Scientist: The target is cell division protein BolA, from a Gammaproteobacteria bacterium.

Target sequence: MEAEALKARLKSDLSAESVDVSLDGDRAAINVVAAVFEGLSRVKRQQMVYRYLNNEITSGAIHAVTISAKAPSER

Starting minibinder: SLRRIVSLFEKYVEQQDTVEDGPELALGFAVREALEETGDEEKALEKLKNQGITEEILERLEQTIINKLANQ

Predicted structure:
């Protein structure tokens, strides 16, 4: 998976205000700010982002993921 | 059981500000999603097995989450 492709997909599918994706070897760091997160639990927010990495994580291509998913008001 | 795994997983995630446990979290989210999509533990397990997530992997996940909760 390419970082730019993941960034573009997250931004489009979540209508995000901002997305940052860093893929460094087998580590991924994802920061998403989107209004859709307003009022959602931490588990739900994480689930909405993790689904885009499921195949990479289960295949072993990614071993560590850091996700920050915030609503614009929480920035 | 899958519901217990999800319950433990949800407790773990809600306690975290930033999460760095990729493989365990991906598996936990997959279990949660399968239960949400099917509404039935047997169907959810079948769906997970089709994704290559065996009962052995699920047992390891449950224990890992228990250990992580104990270390908080």

Colleague: All structures and outcomes here come from a structural model, so they are plausible predictions that no measurement has checked.

Scientist: What does Glu20Thr + Leu27Lys do to the binder?

Colleague: Neither old residue has known contacts, because the starting design cannot be placed reliably on the target. Predicted affinity rises, and this mutant becomes the running best. Thr20, on the binder's strand, grazes the target's Val65 and Thr66, while Lys27 finds no lasting partner. Threonine favors strands, which may help, but the substitutions' effects cannot be separated.

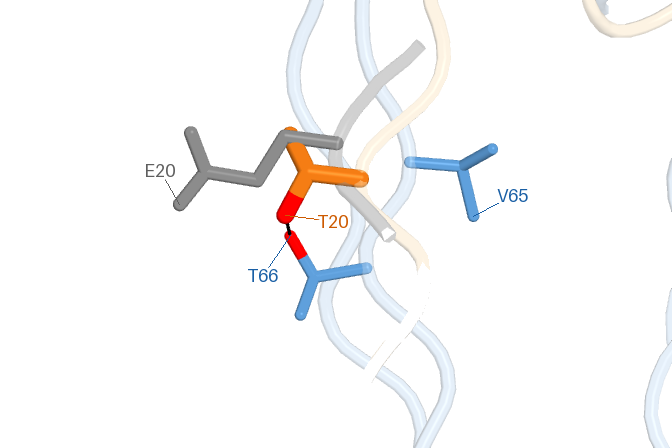
Glu20Thr near the target's Val65 and Thr66, with the old side chain gray, the new one orange and target residues blue. Throughout, dashed lines are the polar contacts of just the one model drawn; some don't hold up in repeat predictions, and the text doesn't count them.

Scientist: And Gln16Asn + Lys49Arg on top of that?

Colleague: The binder's loop residue Gln16 hydrogen-bonds through its backbone to the target's Arg42, and Lys49 is away from the interface. Predicted affinity holds steady, so neither substitution is kept. Asn16 only brushes Arg42, and Arg49 stays out of contact.

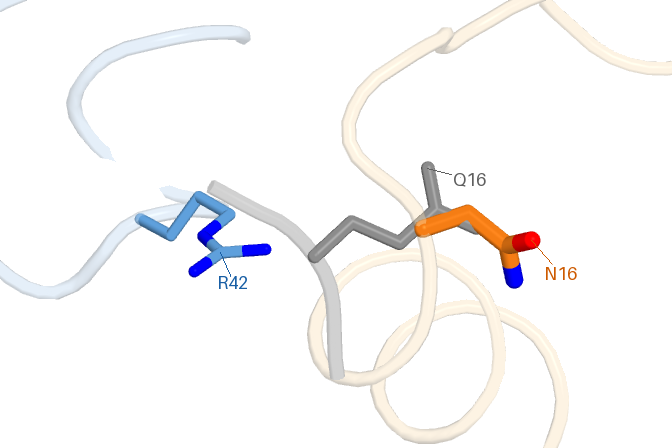
Gln16Asn beside the target's Arg42.

Scientist: What about Asp17Glu + Asp21Phe?

Colleague: In the binder, loop residue Asp17 forms a salt bridge with the target's Arg42, and strand residue Asp21 skims the target's His63, Ala64 and Val65. Predicted affinity rises sharply, making this the running best, with both earlier substitutions retained. Glu17 pairs with the target's Lys70, and its backbone bonds to Gln46. Phe21 rests against the target's Gln46, Tyr50 and Ile67 and makes a backbone hydrogen bond with Val65. The ring probably fills a partly hydrophobic site between the target's helix and strand that suits a carboxylate poorly, though Glu17 may contribute too.

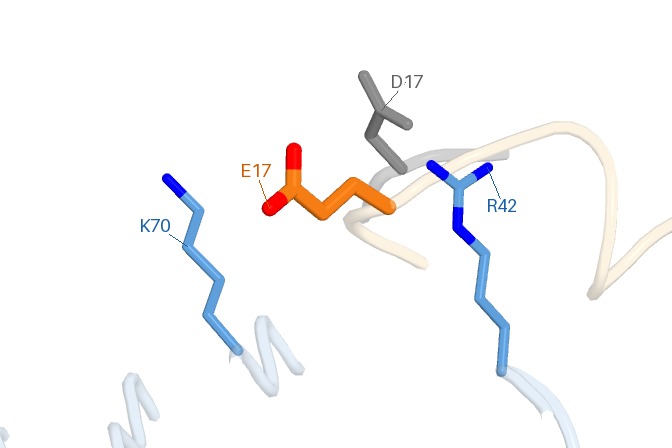
Asp17Glu with the target's Arg42 and Lys70.

Scientist: How does Gln16Asn + Glu55Asp fare in this background?

Colleague: The binder's Gln16 now only grazes the target's Arg42, and Glu55 has no regular partner. There is no real change in predicted affinity. The shorter residues behave much like the old ones, suggesting these side chains contribute little.

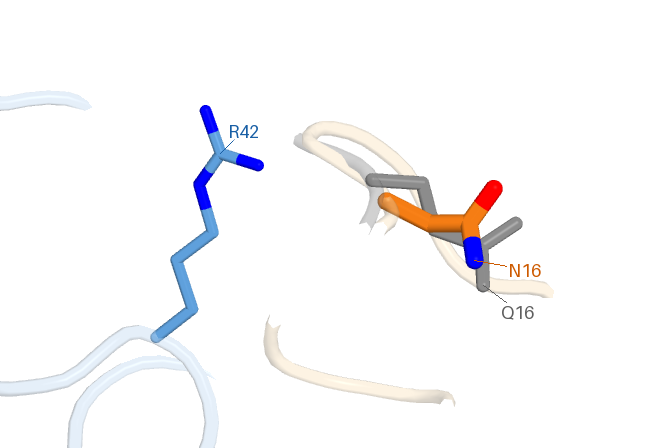
Gln16Asn next to the target's Arg42.

Scientist: Suppose the binder's strand takes Thr20Glu + Phe21Asp.

Colleague: Thr20 leans on and hydrogen-bonds to the target's Thr66, and Phe21 lies against Gln46, Tyr50 and Ile67. Predicted affinity falls steeply. Glu20 forms a salt bridge with the target's Arg27, but Asp21 lacks the ring's packing, and its backbone bonds to the target's His63 instead of Val65. The strand seems to slip out of register.

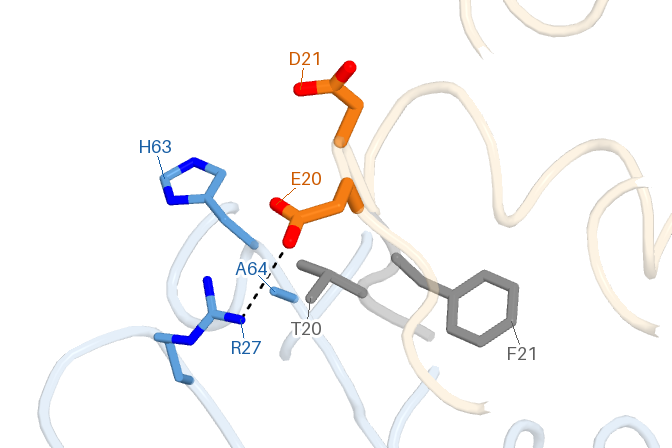
Phe21Asp and Thr20Glu with the target's Arg27, His63 and Ala64, the old binder laid onto the new pose.

Scientist: What happens with Phe21Ile + Pro23Glu?

Colleague: The binder's Phe21 spans the target's helix and strand, while Pro23, in the binder's second helix, skims the target's Ile57 and His63. The result is a large fall in predicted affinity. Ile21 keeps Tyr50 and the Val65 backbone bond but loses Gln46 and Ile67, and Glu23 makes only glancing contact. Isoleucine may be too small, although removing the proline could also matter.

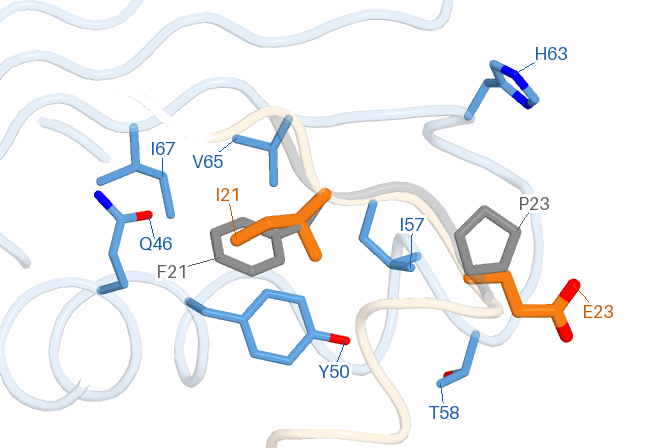
Phe21Ile and Pro23Glu among target residues including Gln46, Tyr50, Ile57, His63 and Ile67.

Scientist: And Glu17Asp + Thr20Glu?

Colleague: The binder's Glu17 pairs with the target's Lys70, and Thr20 bonds to the target's Thr66. Predicted affinity falls. Asp17 merely brushes the target's Arg42. Glu20 gains the Arg27 salt bridge and touches Ala64 and Thr66, but loses the hydrogen bond. This fall is milder than with Thr20Glu + Phe21Asp, suggesting that losing the ring was costly there.

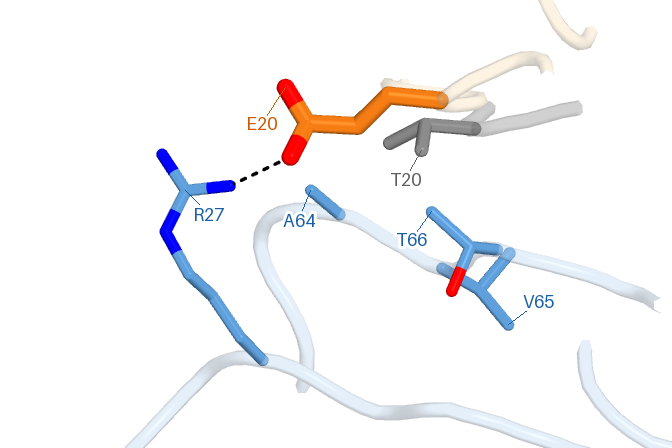
Thr20Glu with the target's Arg27, Ala64, Val65 and Thr66.

Scientist: What comes of Gln15Lys + Phe21Tyr?

Colleague: Gln15, in the binder's first helix, grazes the target's Arg42, and Phe21 occupies the site by Gln46, Tyr50 and Ile67. Predicted affinity is essentially unchanged, so the running best stands. Lys15 remains peripheral. Tyr21 sits against the target's Gln46, Val65 and Ile67 and hydrogen-bonds to Gln46, so the site apparently accepts a hydroxyl on the ring.

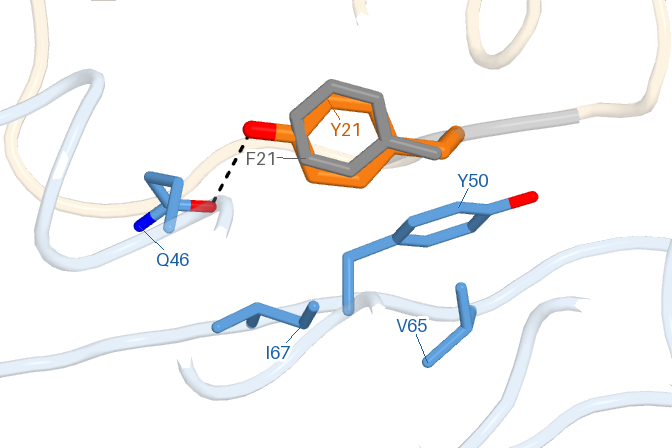
Phe21Tyr with the target's Gln46, Tyr50, Val65 and Ile67.

Scientist: How about Val13His + Glu14Val in the binder's first helix?

Colleague: Val13 touches the target's Val43 and Gln46. Glu14 lies against the target's Ser41 and Arg42 and hydrogen-bonds to the backbone of Arg42 and Val43. Predicted affinity falls a long way. His13 keeps its neighbors and adds a bond to Gln46, but Val14 retains only a bond from its own backbone to Arg42. Glutamate probably caps the exposed amides at the start of the target's helix, which valine cannot do.

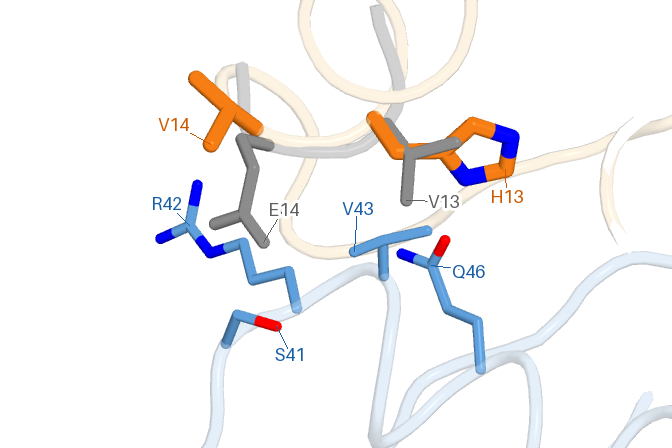
Val13His and Glu14Val with the target's Ser41, Arg42, Val43 and Gln46.

Scientist: What does Phe9Tyr + Ala26Ser do?

Colleague: The binder's Phe9 rests on the target's Val43, and Ala26, in its second helix, on the target's Tyr50. This mutant's predicted affinity falls heavily. Tyr9 loses steady contact, while Ser26 stays on Tyr50. Each substitution adds a hydroxyl at a nonpolar contact, and either could be costly to bury.

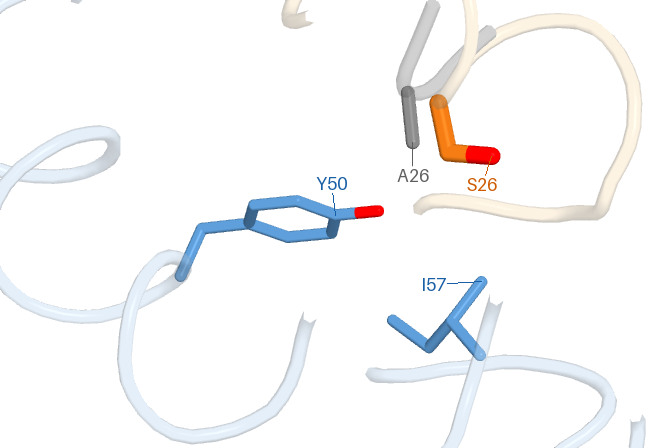
Ala26Ser near the target's Tyr50 and Ile57.

Scientist: And Phe21Tyr + Phe29Met?

Colleague: The binder's Phe21 meets the target's Gln46, Tyr50 and Ile67, and Phe29, in the second helix, covers the target's Gln46, Gln47 and Tyr50. Predicted affinity stays about level, and neither substitution is kept. Tyr21 again fills the site and bonds to Gln46, while Met29 holds Gln47 and Tyr50. Position 29 appears not to need a ring.

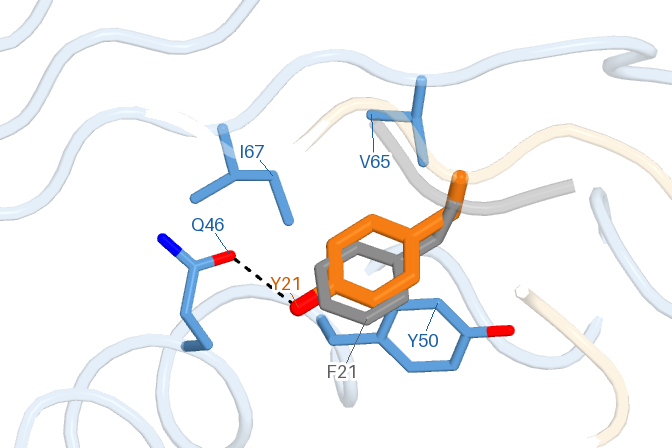
Phe21Tyr among the target's Gln46, Tyr50, Val65 and Ile67.

Scientist: What about Glu17Asp + Ala26Arg?

Colleague: The binder's Glu17 has its salt bridge to the target's Lys70, and Ala26 sits on the target's Tyr50. A large fall in predicted affinity follows. Asp17 pairs with the target's Arg42 instead and comes near its like-charged Glu74. Arg26 reaches the target's Tyr50, Ile57 and the backbone of His63. Those added contacts don't explain the fall, but a bulky charged residue may be hard to accommodate there.

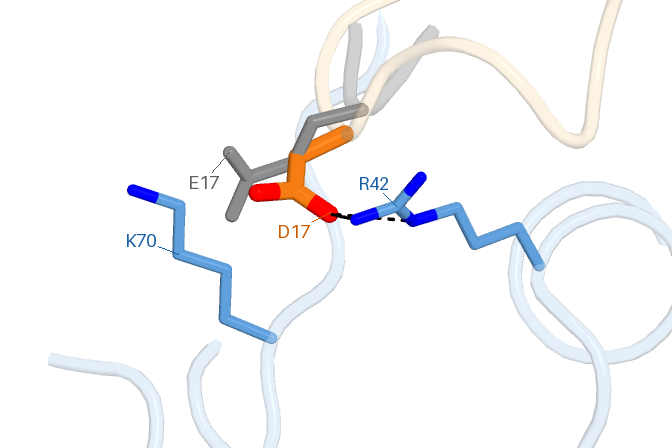
Glu17Asp between the target's Arg42 and Lys70.

Scientist: How does Pro23Leu + Phe29Val turn out?

Colleague: The binder's Pro23 skims the target's Ile57 and His63, and Phe29 covers Gln46, Gln47 and Tyr50. Predicted affinity hardly moves, leaving the running best in place. Leu23 settles against Ile57, and Val29 keeps Gln47 and Tyr50. Both positions may tolerate other hydrophobic residues, or a gain may offset a loss.

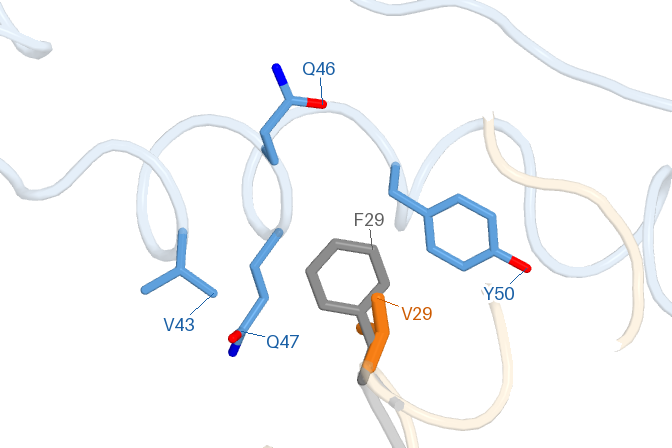
Phe29Val with the target's Val43, Gln46, Gln47 and Tyr50.

Scientist: Suppose the binder gets Glu10Asp + Glu14Trp.

Colleague: Glu10 leans on the target's Val43, and Glu14 bonds to the start of that same helix. Predicted affinity falls markedly. The binder shifts position, Asp10 loses contact, and Trp14 touches Val43 without glutamate's hydrogen bonds. The binder's Phe9 and Val13 also leave Val43, which fits Glu14 being an anchor.

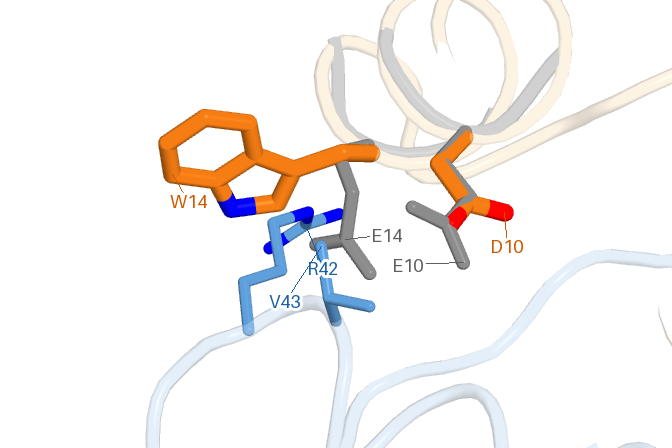
Glu14Trp and Glu10Asp with the target's Arg42 and Val43, the old binder laid onto the new pose.

Scientist: And Glu14Asp + Thr20Ser?

Colleague: The binder's Glu14 bonds to the backbone of the target's Arg42 and Val43, and Thr20 both touches and bonds to Thr66. Here predicted affinity falls sharply. Asp14 keeps only the bond from its own backbone to Arg42, and Ser20 just grazes the target's strand. Charge and hydroxyl are preserved, so reach and shape probably matter at one or both positions.

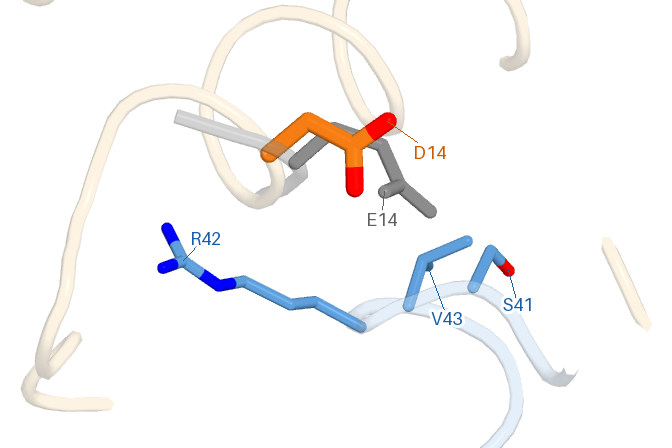
Glu14Asp with the target's Ser41, Arg42 and Val43.

Scientist: What does Gln16Ala + Phe21Thr give?

Colleague: The binder's Gln16 brushes the target's Arg42, and Phe21 fills the space by Gln46, Tyr50 and Ile67. Predicted affinity falls far below the running best. Ala16 gains a backbone bond to Arg42. Thr21 keeps Tyr50 and the Val65 backbone bond but, like isoleucine, loses Gln46 and Ile67. Since position 16 tolerated asparagine, the missing ring is the likelier cause.

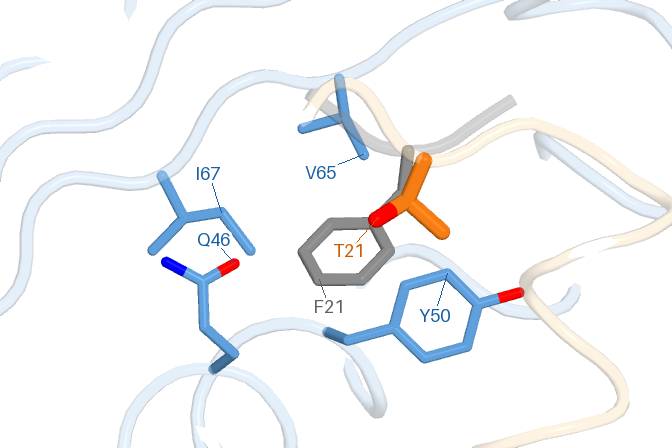
Phe21Thr with the target's Gln46, Tyr50, Val65 and Ile67.

Scientist: How about Glu17Gln + Phe21Leu?

Colleague: The binder's Glu17 pairs with the target's Lys70, and Phe21 lies against Gln46, Tyr50 and Ile67. The fall in predicted affinity is large. Uncharged Gln17 loses the salt bridge and only skims the target's Arg42, while Leu21 retains just the backbone bond to Val65. Both losses may count, and hydrophobicity alone seems insufficient at position 21.

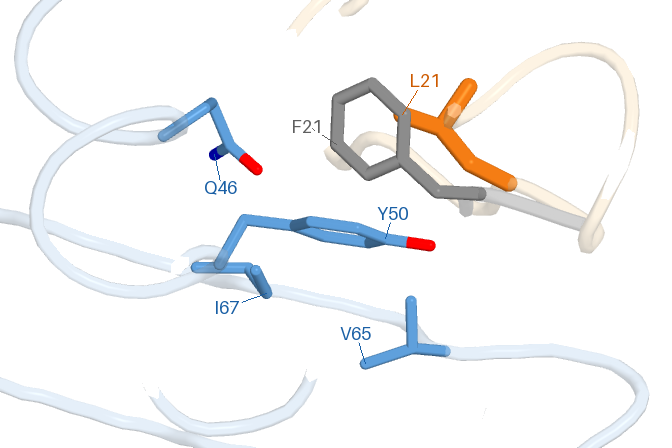
Phe21Leu with the target's Gln46, Tyr50, Val65 and Ile67.

Scientist: And Phe21Arg + Phe29Trp?

Colleague: Both binder rings rest on the target's Gln46 and Tyr50, with Phe21 also touching Ile67 and Phe29 touching Gln47. Predicted affinity falls drastically. The mutant cannot be placed reliably, so no contacts explain it. Burying a charge beside an enlarged ring may disrupt the center of the interface.

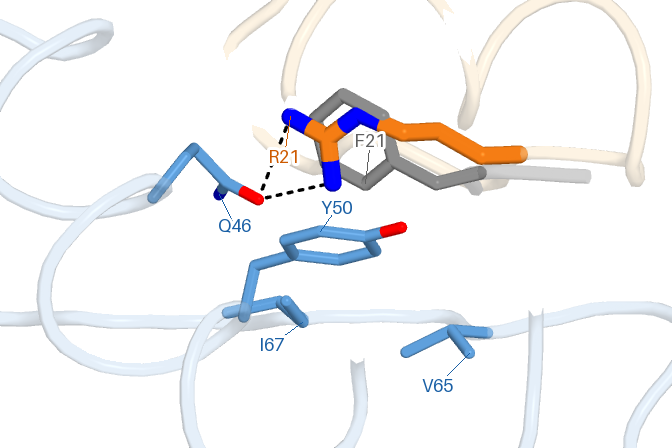
Phe21Arg with the target's Gln46, Tyr50, Val65 and Ile67.

Scientist: Which design is best overall?

Colleague: The one carrying Asp17Glu + Glu20Thr + Asp21Phe + Leu27Lys. Its predicted affinity is far above the start's, and its interface is modelled with confidence.

Its sequence: SLRRIVSLFEKYVEQQETVTFGPELAKGFAVREALEETGDEEKALEKLKNQGITEEILERLEQTIINKLANQ

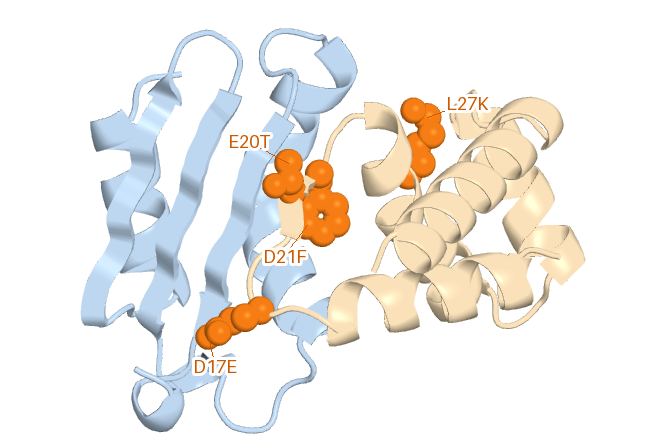
The whole final complex, with the target pale blue, the binder pale orange and side chains that differ from the start as orange spheres.

Scientist: So what does this target want from a binder?

Colleague: The predictions favor a strand paired with the target's, through backbone bonds from binder Val19 to Ile67 and binder Phe21 to Val65. They favor phenylalanine or tyrosine at binder position 21, between the target's Gln46, Tyr50 and Ile67, and threonine at 20 against the target's Thr66. Glutamate suits position 14, where it appears to cap the target's helix at Arg42 and Val43, and position 17, where it reaches the target's Lys70.

Around these, the favored binder covers the target's Val43 with Phe9, Glu10 and Val13, and its Tyr50 with Ala26 and a hydrophobic residue at 29, while binder Arg32 bonds to the target's Gln47. Binder positions 15, 16, 49 and 55 accept conservative changes. The predictions argue against nonaromatic residues at 21, replacing or even shortening either key glutamate, and polar or bulky residues at 26, though each of these was tested only alongside another substitution.